# Fitting a nanobody to the strands of a PqqD family protein

How does a binder grip a surface that is partly greasy and partly charged? On this target, a PqqD family protein from Altererythrobacter, the site consists of β-strands bearing valine, isoleucine and phenylalanine, interspersed with polar and acidic residues and joined by loops. Covering the nonpolar side chains releases water, but any polar group buried along with them needs a new partner.

Target sequence: MNAIIKQQADLIETQVDDELVIVSLVNGEFYSLKDTGLAIWQAIDGTRDEASLISTLASKCGAPEVEIAEDVQTFLSDLELNGFIKSR

The starting binder, a nanobody of 113 residues: DVQLQASGGGSVQAGGSLRLSCVASQNILDEYVMGWYRQVPGSQRERVALIFLDNTLYAGSVEGRFTISRDNAKNSIYLQMNNLKPEDSAVYYCRAFNRSDYWGQGTQVTVSS

Co-folded model of the target and the binder:
């Protein structure tokens, strides 16, 4: 597994209150992140692969990896489908 | 630099309408996310509405009552505010951002009950 990286050239981020709004520069659509989705997005720092990301988030949440792995994997798949991340 | 000039604020009774305008000094509407934010004293600015190309995003508290629009030929965006409530009273700011971030001066909206 290669590190997960944000496609910064293809998006704009703006944070208001407890939400982060991501705007796709490819298709102009808005995506709103808060709570769990925001925490996952914030943990993507360009150095973590999927397994490392799940481990880091589980540790920060005080939860077993098995409890969060599927949700994290599903969310990463959605981000990749929308062009916001790639694996290296 | 981009300069943003907001106008159209004023006083209105609850249930009334106002239309805000924001004119950019340059042709930027296809390169910048444009939007409206509002602030009451003692609070942080809150997002009201954003527009980029043909896509819009609204705060839940204003959805169905406010409409953001743009006129690229006039380098302008607008906020049509209908069914105004006292809690909509604030200074409204126009914003243009991508990697650069520009704010207009505010225009005061006051809604009386």
């Amino acid at each position: 597994m290669n590190a997960i990286i944000k496609q910064q050239a293809d998006l704009i981020e703006t944070q208001v209150d407890d939400e982060l709004v991501i705007v796709s520069l490819v298709n102009g659509e808005f995506y709103s992140l808060k709570d769990t989705g925001l925490a996952i997005w914030q943990a993507i720092d360009g150095t973590r692969d999927e397994a490392s990301l799940i481990s880091t988030l589980a540790s920060k949440c005080g939860a077993p990896e098995v409890e969060i792995a599927e949700d994290v994997q599903t969310f990463l798949s959605d981000l990749e489908l929308n062009g916001f991340i790639k694996s290296r | 630099d981009v300069q943003l000039q907001a106008s159209g604020g004023g006083s209105v009774q609850a249930g009334g309408s106002l239309r805000l305008s924001c004119v950019a000094s340059q042709n930027i509407l296809d390169e910048y996310v444009m939007g409206w934010y509002r602030q009451v004293p003692g609070s942080q600015r809150e997002r009201v509405a954003l527009i980029f190309l043909d896509n819009t995003l609204y705060a839940g508290s204003v959805e169905g009552r406010f409409t953001i629009s743009r006129d690229n030929a006039k380098n302008s965006i607008y906020l049509q505010m209908n069914n105004l409530k006292p809690e909509d009273s604030a200074v409204y700011y126009c914003r243009a951002f991508n990697r650069s971030d520009y704010w207009g001066q505010g225009t005061q909206v006051t809604v009386s009950s």

All structures and binding outcomes here are computed by a model rather than measured. Numbering is sequential along each chain and follows no antibody scheme. Each trial makes one or more replacements in the reference, meaning the best design so far, and is judged against it.

## Trial 1: F52W

The predicted binding outlook for F52W is strongly negative. The binder's Phe52, in the CDR2 loop, rests against the target's Val23, Leu25, Gly28 and Phe30. With tryptophan there, the model finds no reliable placement for the binder. The fused rings may be too bulky for this spot, and the starting design remains the reference.

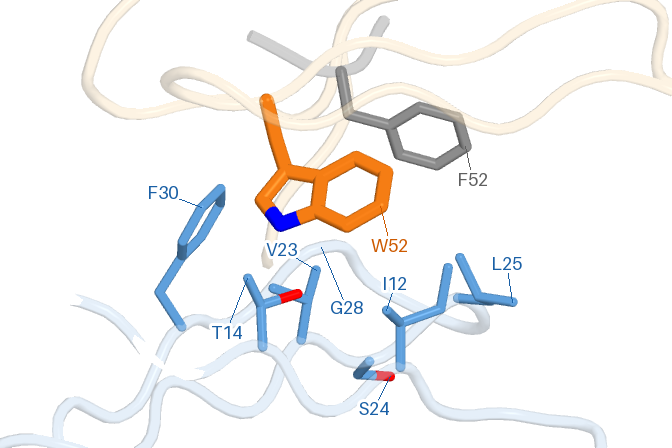
F52W, with the old side chain in gray, the new one in orange, and target residues including Val23, Leu25 and Phe30 in blue. Dashes in these pictures mark polar contacts in a single prediction; the text counts only contacts that most of the models share.

## Trial 2: N55L

All told, the N55L variant is predicted to bind much more weakly. Asn55 of CDR2 hydrogen-bonds to the target's backbone at Asn27 and Gly28 and lies against Gly28, Glu29 and Phe30. Leucine is similar in size, but its side chain cannot form hydrogen bonds. That loss is a plausible cause, although the variant's pose is too uncertain to confirm it.

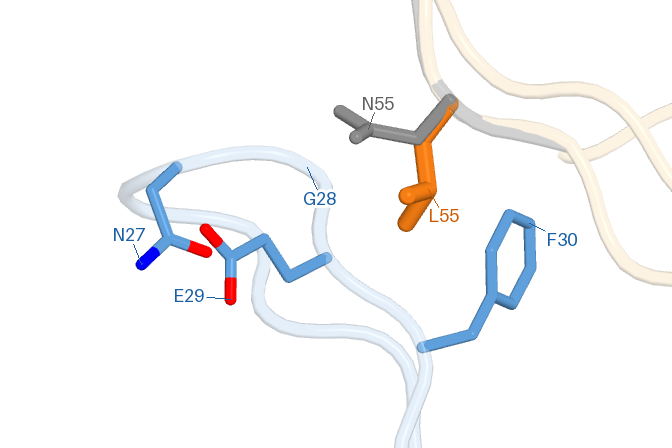
N55L laid onto the reference pose, beside target residues Asn27, Gly28, Glu29 and Phe30.

## Trial 3: F52V/L53Y

The computed verdict on F52V/L53Y is detrimental. Valine removes the ring that covers the target's nonpolar patch around Val23 and Phe30, while tyrosine enlarges a neighboring CDR2 residue that only grazes the target's Gly28. No dependable pose emerges, and the effects of the two replacements cannot be separated.

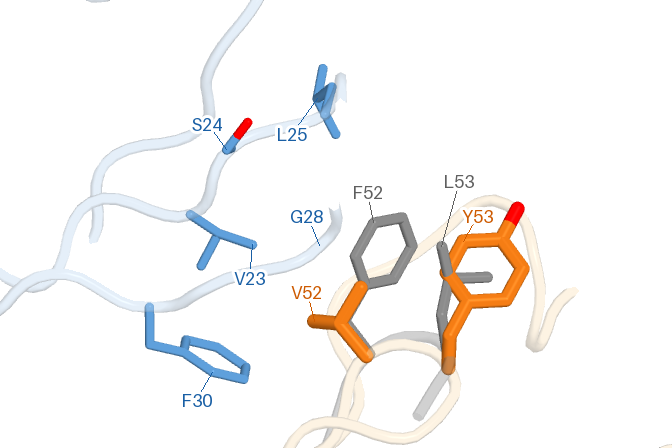
F52V/L53Y laid onto the reference pose, near target residues Val23, Leu25, Gly28 and Phe30.

## Trial 4: L57F

With L57F, the modelled complex seems far more loosely bound. Leu57 of CDR2 sits against the target's Val21 and Phe30. Phenylalanine is also nonpolar, but it is larger and flat, so shape may be the difficulty. The variant cannot be positioned with enough certainty to read its contacts.

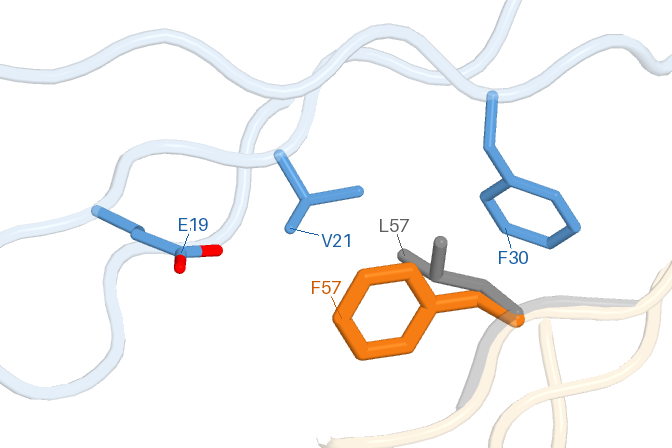
L57F superimposed on the reference pose, with target residues Glu19, Val21 and Phe30.

## Trial 5: T56N

Compared with the reference, the binder carrying T56N shows a loss of predicted affinity. Thr56 of CDR2 makes only glancing contact with the target's Phe30, and the variant has no well-defined pose, so the contacts do not explain the result. Perhaps the β-branched threonine helps to orient its neighbors Asn55 and Leu57.

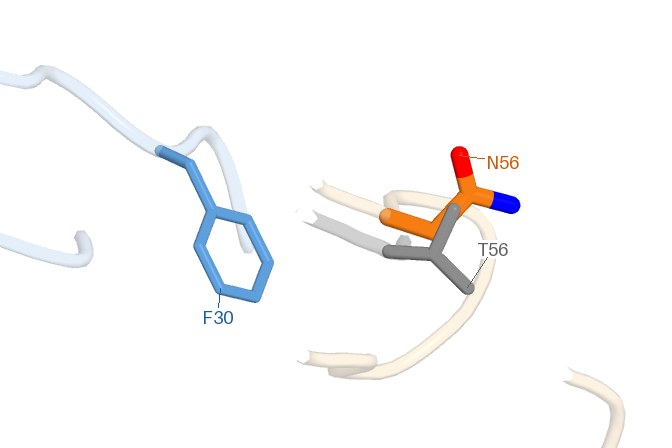
T56N beside the target's Phe30.

## Trial 6: N98R/R99E

For N98R/R99E, the predicted binding outlook is strongly positive, and this variant becomes the reference. In CDR3, Asn98 touches the target's Ile12, and the longer Arg98 also reaches Leu25. Position 99 makes no lasting contact as either arginine or glutamate.

The interface also shifts elsewhere. In the binder's framework, Gln44 now meets the target's Asp17, while Arg45 lies against Val16 and forms a backbone hydrogen bond to Asp17. The binder's Arg47 leaves the target's Val16, and its Asn55 leaves Glu29. This trial alone cannot assign the gain to either replacement.

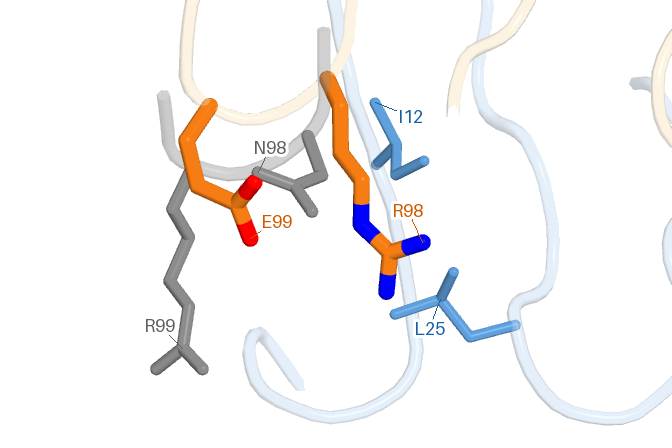
N98R/R99E with target residues Ile12 and Leu25.

## Trial 7: F52Y

Overall, the F52Y variant is expected to bind more strongly, and it becomes the reference. The binder's Tyr52 covers the same target residues as phenylalanine does: Val23, Leu25, Gly28 and Phe30. Tyrosine preserves the six-membered ring and adds a hydroxyl, which might suit the border between a nonpolar patch and water. No new hydrogen bond to the target appears, however, so the contacts leave the gain unexplained.

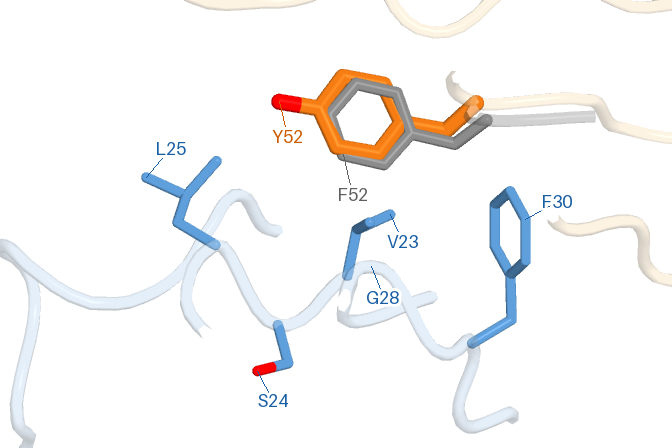
F52Y among target residues Val23, Ser24, Leu25, Gly28 and Phe30.

## Trial 8: I51V/Y52L

The model judges I51V/Y52L strongly detrimental. Position 51 of CDR2 only brushes the target's Phe30, before and after. Leu52 still meets the target's Val23, Gly28 and Phe30 but no longer reaches Leu25, and the binder's Gln44 loses a contact with Asp18. The missing ring is a natural suspect, though a contribution from I51V cannot be excluded.

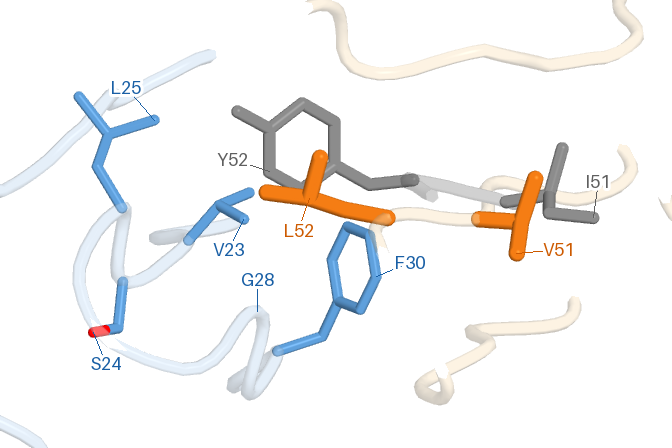
I51V/Y52L with target residues Val23, Leu25, Gly28 and Phe30.

## Trial 9: L57F

With L57F, now made in the reference carrying F52Y/N98R/R99E, the predicted complex seems more loosely bound. Here the binder's Leu57 touches the target's Phe30, whereas Phe57 also reaches Val21 and Ser32. The binder's Arg47 gains contact with Val16 and Val21, and its Arg98 with Leu25.

Meanwhile, framework Tyr37 parts from the target's Val16, and Gln44 from Asp17 and Asp18. The larger ring may change how the whole binder sits. Extra contacts around a replacement do not guarantee a better interface.

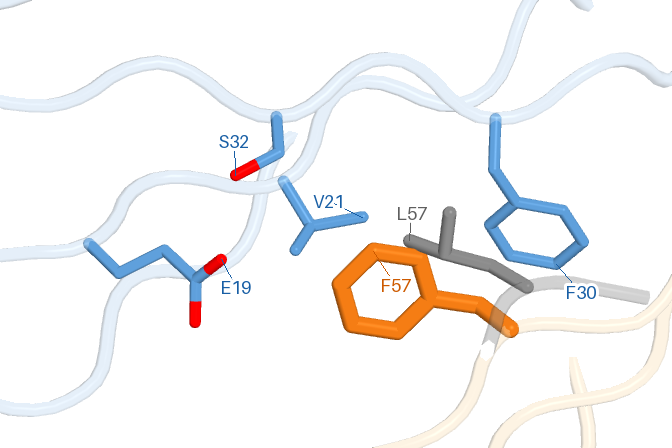
L57F with target residues Glu19, Val21, Phe30 and Ser32.

## Trial 10: Y52H

Relative to the reference, the Y52H binder shows a large loss of computed affinity. Tyr52 lies across the target's patch of Val23, Leu25, Gly28 and Phe30, while the histidine variant settles into no trustworthy arrangement. Histidine's ring is smaller and more polar, which suggests that aromatic character alone is insufficient here.

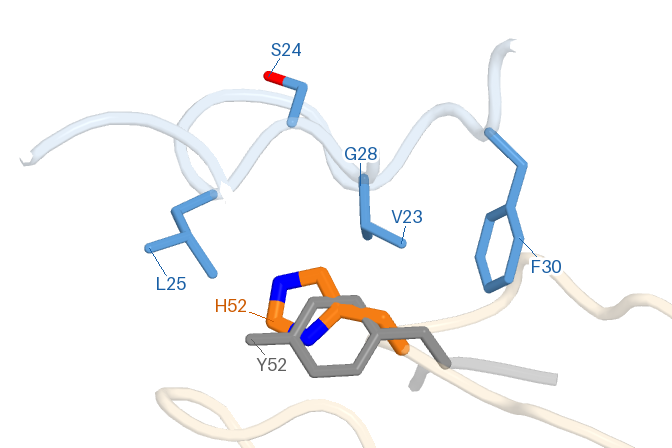
Y52H near target residues Val23, Leu25, Gly28 and Phe30.

## Trial 11: R98N

The predicted binding outlook for R98N is roughly neutral, so the reference keeps Arg98. This CDR3 arginine rests on the target's Ile12, which asparagine scarcely reaches.

Undoing half of trial 6 at no evident cost points to R99E as the likelier source of that gain. Since residue 99 has no steady target contact, its effect may be indirect. Reversing its charge could alter the loop's conformation or its longer-range electrostatics.

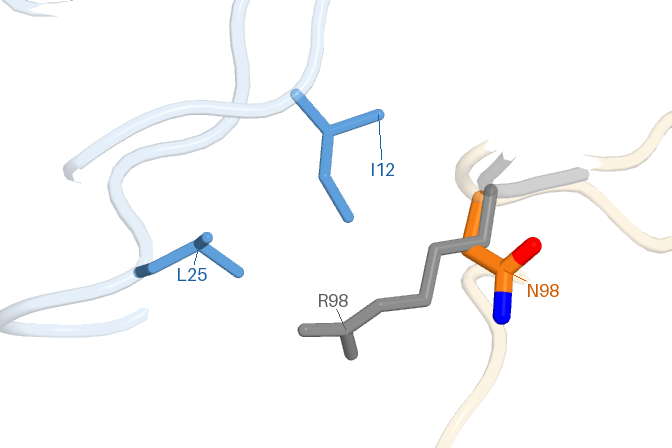
R98N beside target residues Ile12 and Leu25.

## Trial 12: Y52T/F97L

Taken as a whole, the Y52T/F97L variant is predicted to bind far more weakly. It removes the CDR2 ring from the target's Val23 and Phe30 patch, and the CDR3 ring of Phe97 from the target's Ile12 and Thr14. The resulting pose is unreliable. Earlier results at position 52 suggest that threonine could account for the loss, leaving the effect of F97L unknown.

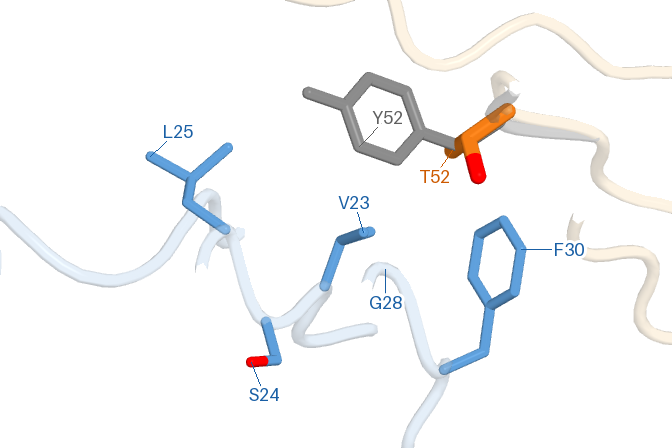
Y52T laid onto the reference pose, with target residues Val23, Leu25, Gly28 and Phe30.

## Trial 13: R98G

The computed verdict on R98G is inconsequential, and the reference is unchanged. Glycine removes the binder's side chain altogether, leaving only a marginal contact with the target's Ile12. Arginine, asparagine and glycine all fare similarly, so this side chain probably contributes little even when it touches the target.

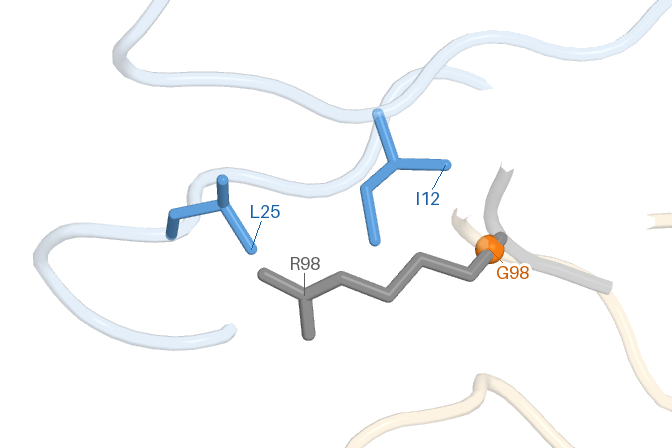
R98G with target residues Ile12 and Leu25.

## Trial 14: L57S

With L57S, the modelled complex appears much more loosely bound. The binder's Leu57 gives the target's Phe30 a nonpolar partner, a role that small, polar serine is poorly equipped to fill. No convincing pose is found. Together with the phenylalanine trials, this suggests that position 57 needs both nonpolar character and a suitable size.

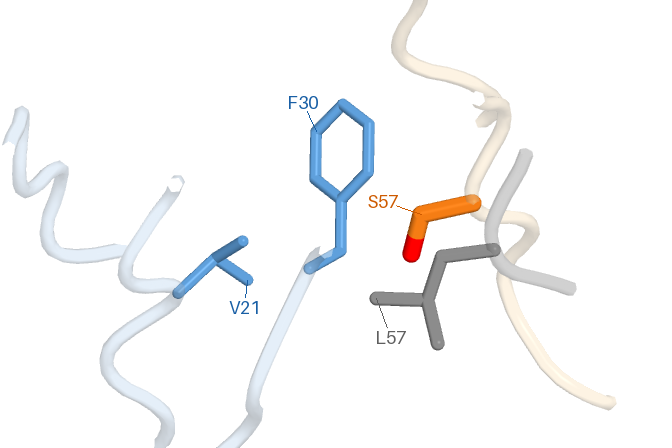
L57S next to target residues Val21 and Phe30.

## Trial 15: Y52I

Against the reference, the binder carrying Y52I shows a large drop in predicted affinity. Ile52 retains the target's Gly28 and Phe30 but gives up Val23 and Leu25. In the framework, Arg47 gains the target's Val16 as Tyr37 loses it, and Gln44 separates from Asp17 and Asp18. Isoleucine is amply hydrophobic, but its branched shape apparently cannot span the patch as a flat ring does.

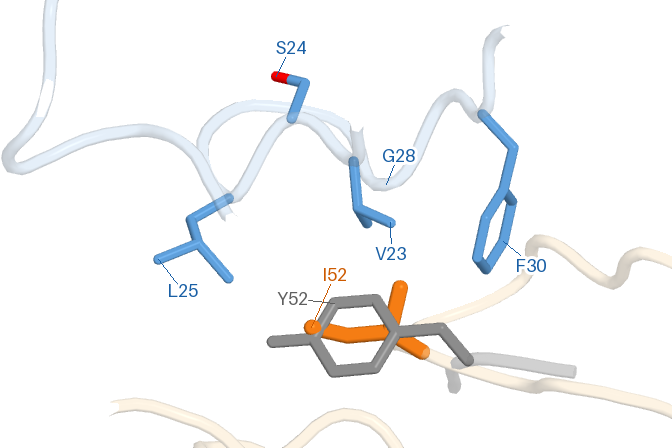
Y52I among target residues Val23, Leu25, Gly28 and Phe30.

## Trial 16: R95F

For R95F, the predicted binding outlook is positive, and the replacement is carried into the reference. Arg95 of CDR3 touches and hydrogen-bonds to the target's Thr14. Phe95 gives up that bond but lies against both Thr14 and Val16. The binder's Asp101 now hydrogen-bonds to Thr14, and its Phe97 extends to the target's Glu13.

Threonine offers both a methyl group and a hydroxyl. A reasonable reading is that the ring covers the nonpolar surface better than a charged arginine does, while another residue satisfies the polar need.

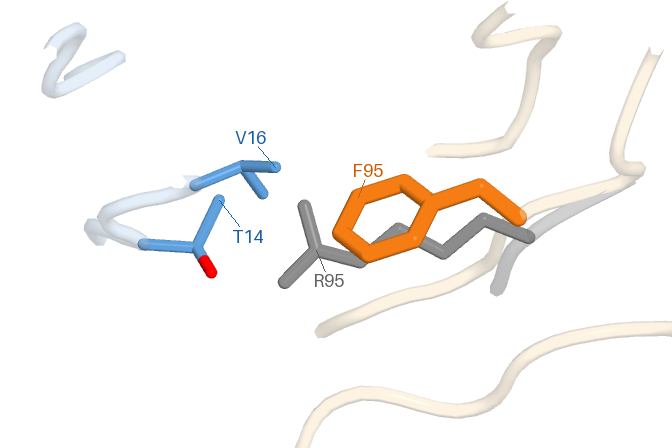
R95F with target residues Thr14 and Val16.

## Trial 17: V33L

All told, the V33L variant is expected to bind more weakly. Val33 of CDR1 contacts the target's Val23 and Phe30, but leucine, despite being longer, keeps only Phe30. The binder's Tyr52 also loses the target's Gly28, and the hydrogen bond from Asp101 to Thr14 disappears. The added bulk may push neighboring parts of the interface out of place.

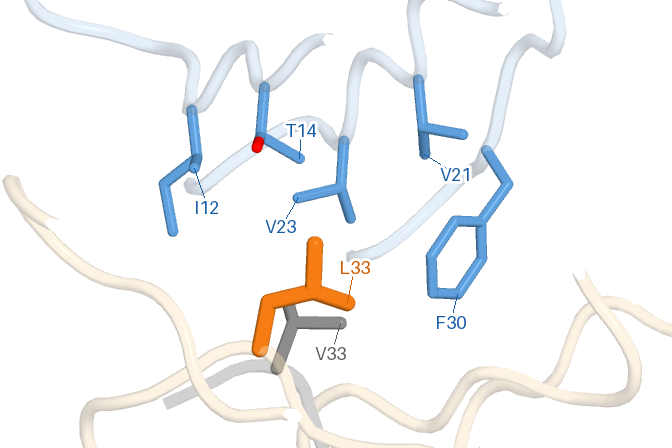
V33L with target residues Ile12, Thr14, Val21, Val23 and Phe30.

## Trial 18: L50P/Y52H

The model's verdict on L50P/Y52H is strongly detrimental. In the reference, Leu50 of CDR2 meets the target's Val21 and Phe30, and Tyr52 meets Val23, Gly28 and Phe30. The variant's placement is unresolved. Proline lacks a backbone NH and could distort the binder's strand, but Y52H alone gives a large predicted loss in trial 10, so proline's own effect is uncertain.

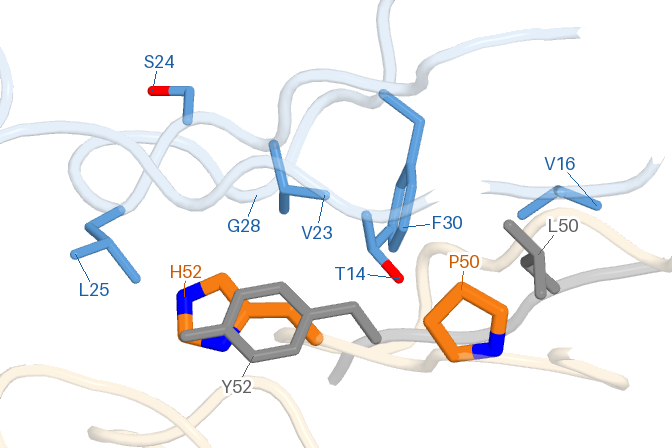
L50P/Y52H with target residues including Thr14, Val16, Val23 and Phe30.

## Trial 19: D101S

With D101S, the predicted complex seems about as tightly bound, and the reference keeps Asp101. At this CDR3 position, serine hydrogen-bonds to the target's Thr14 just as aspartate does. The negative charge therefore appears dispensable. Because both residues make the bond, the trial does not test what the bond itself is worth.

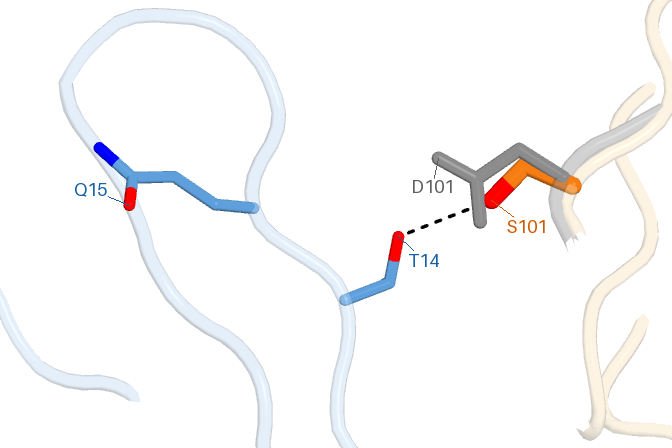
D101S beside target residues Thr14 and Gln15.

## The resulting design

The best design carries F52Y/R95F/N98R/R99E. It is predicted to bind far better than the starting nanobody, and its interface is modelled with confidence.

Final sequence: DVQLQASGGGSVQAGGSLRLSCVASQNILDEYVMGWYRQVPGSQRERVALIYLDNTLYAGSVEGRFTISRDNAKNSIYLQMNNLKPEDSAVYYCFAFRESDYWGQGTQVTVSS

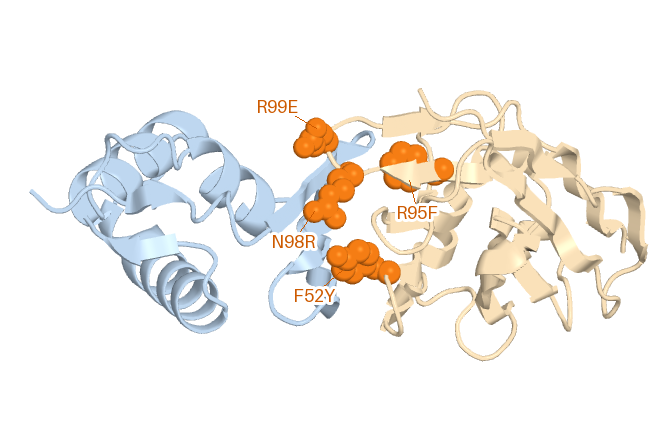
The whole final complex, with the target in pale blue, the binder in pale orange, and the side chains that differ from the start as orange spheres.

## What this target wants from a binder

The predictions favor a closely fitted nonpolar cover over the target's Val21, Val23 and Phe30, supplied by the binder's Val33, Leu50, Tyr52 and Leu57. Position 52 does best with a six-membered aromatic ring, tyrosine ahead of phenylalanine. Beside this cluster, position 55 favors asparagine over leucine, probably because it can bond to the target's backbone at Asn27 and Gly28.

Along the target strand from Ile12 to Val16, the favored design uses the rings of Phe95 and Phe97, with either aspartate or serine at position 101 partnering the target's Thr14. The framework takes part too, although its residues are untested: Tyr37 and Trp103 touch the target's Val16, while Arg45 and Arg47 form salt bridges with Asp17 and Glu19, respectively. Binder position 98 is tolerant, and Glu99 seems worth keeping despite lacking a steady contact.

The predictions argue against enlarging the binder's Val33 or Leu57, making position 57 small and polar, exchanging Thr56 for asparagine, or placing tryptophan, histidine or a branched aliphatic side chain at position 52. Around the target's Phe30, they favor matching shape over simply adding hydrophobic bulk.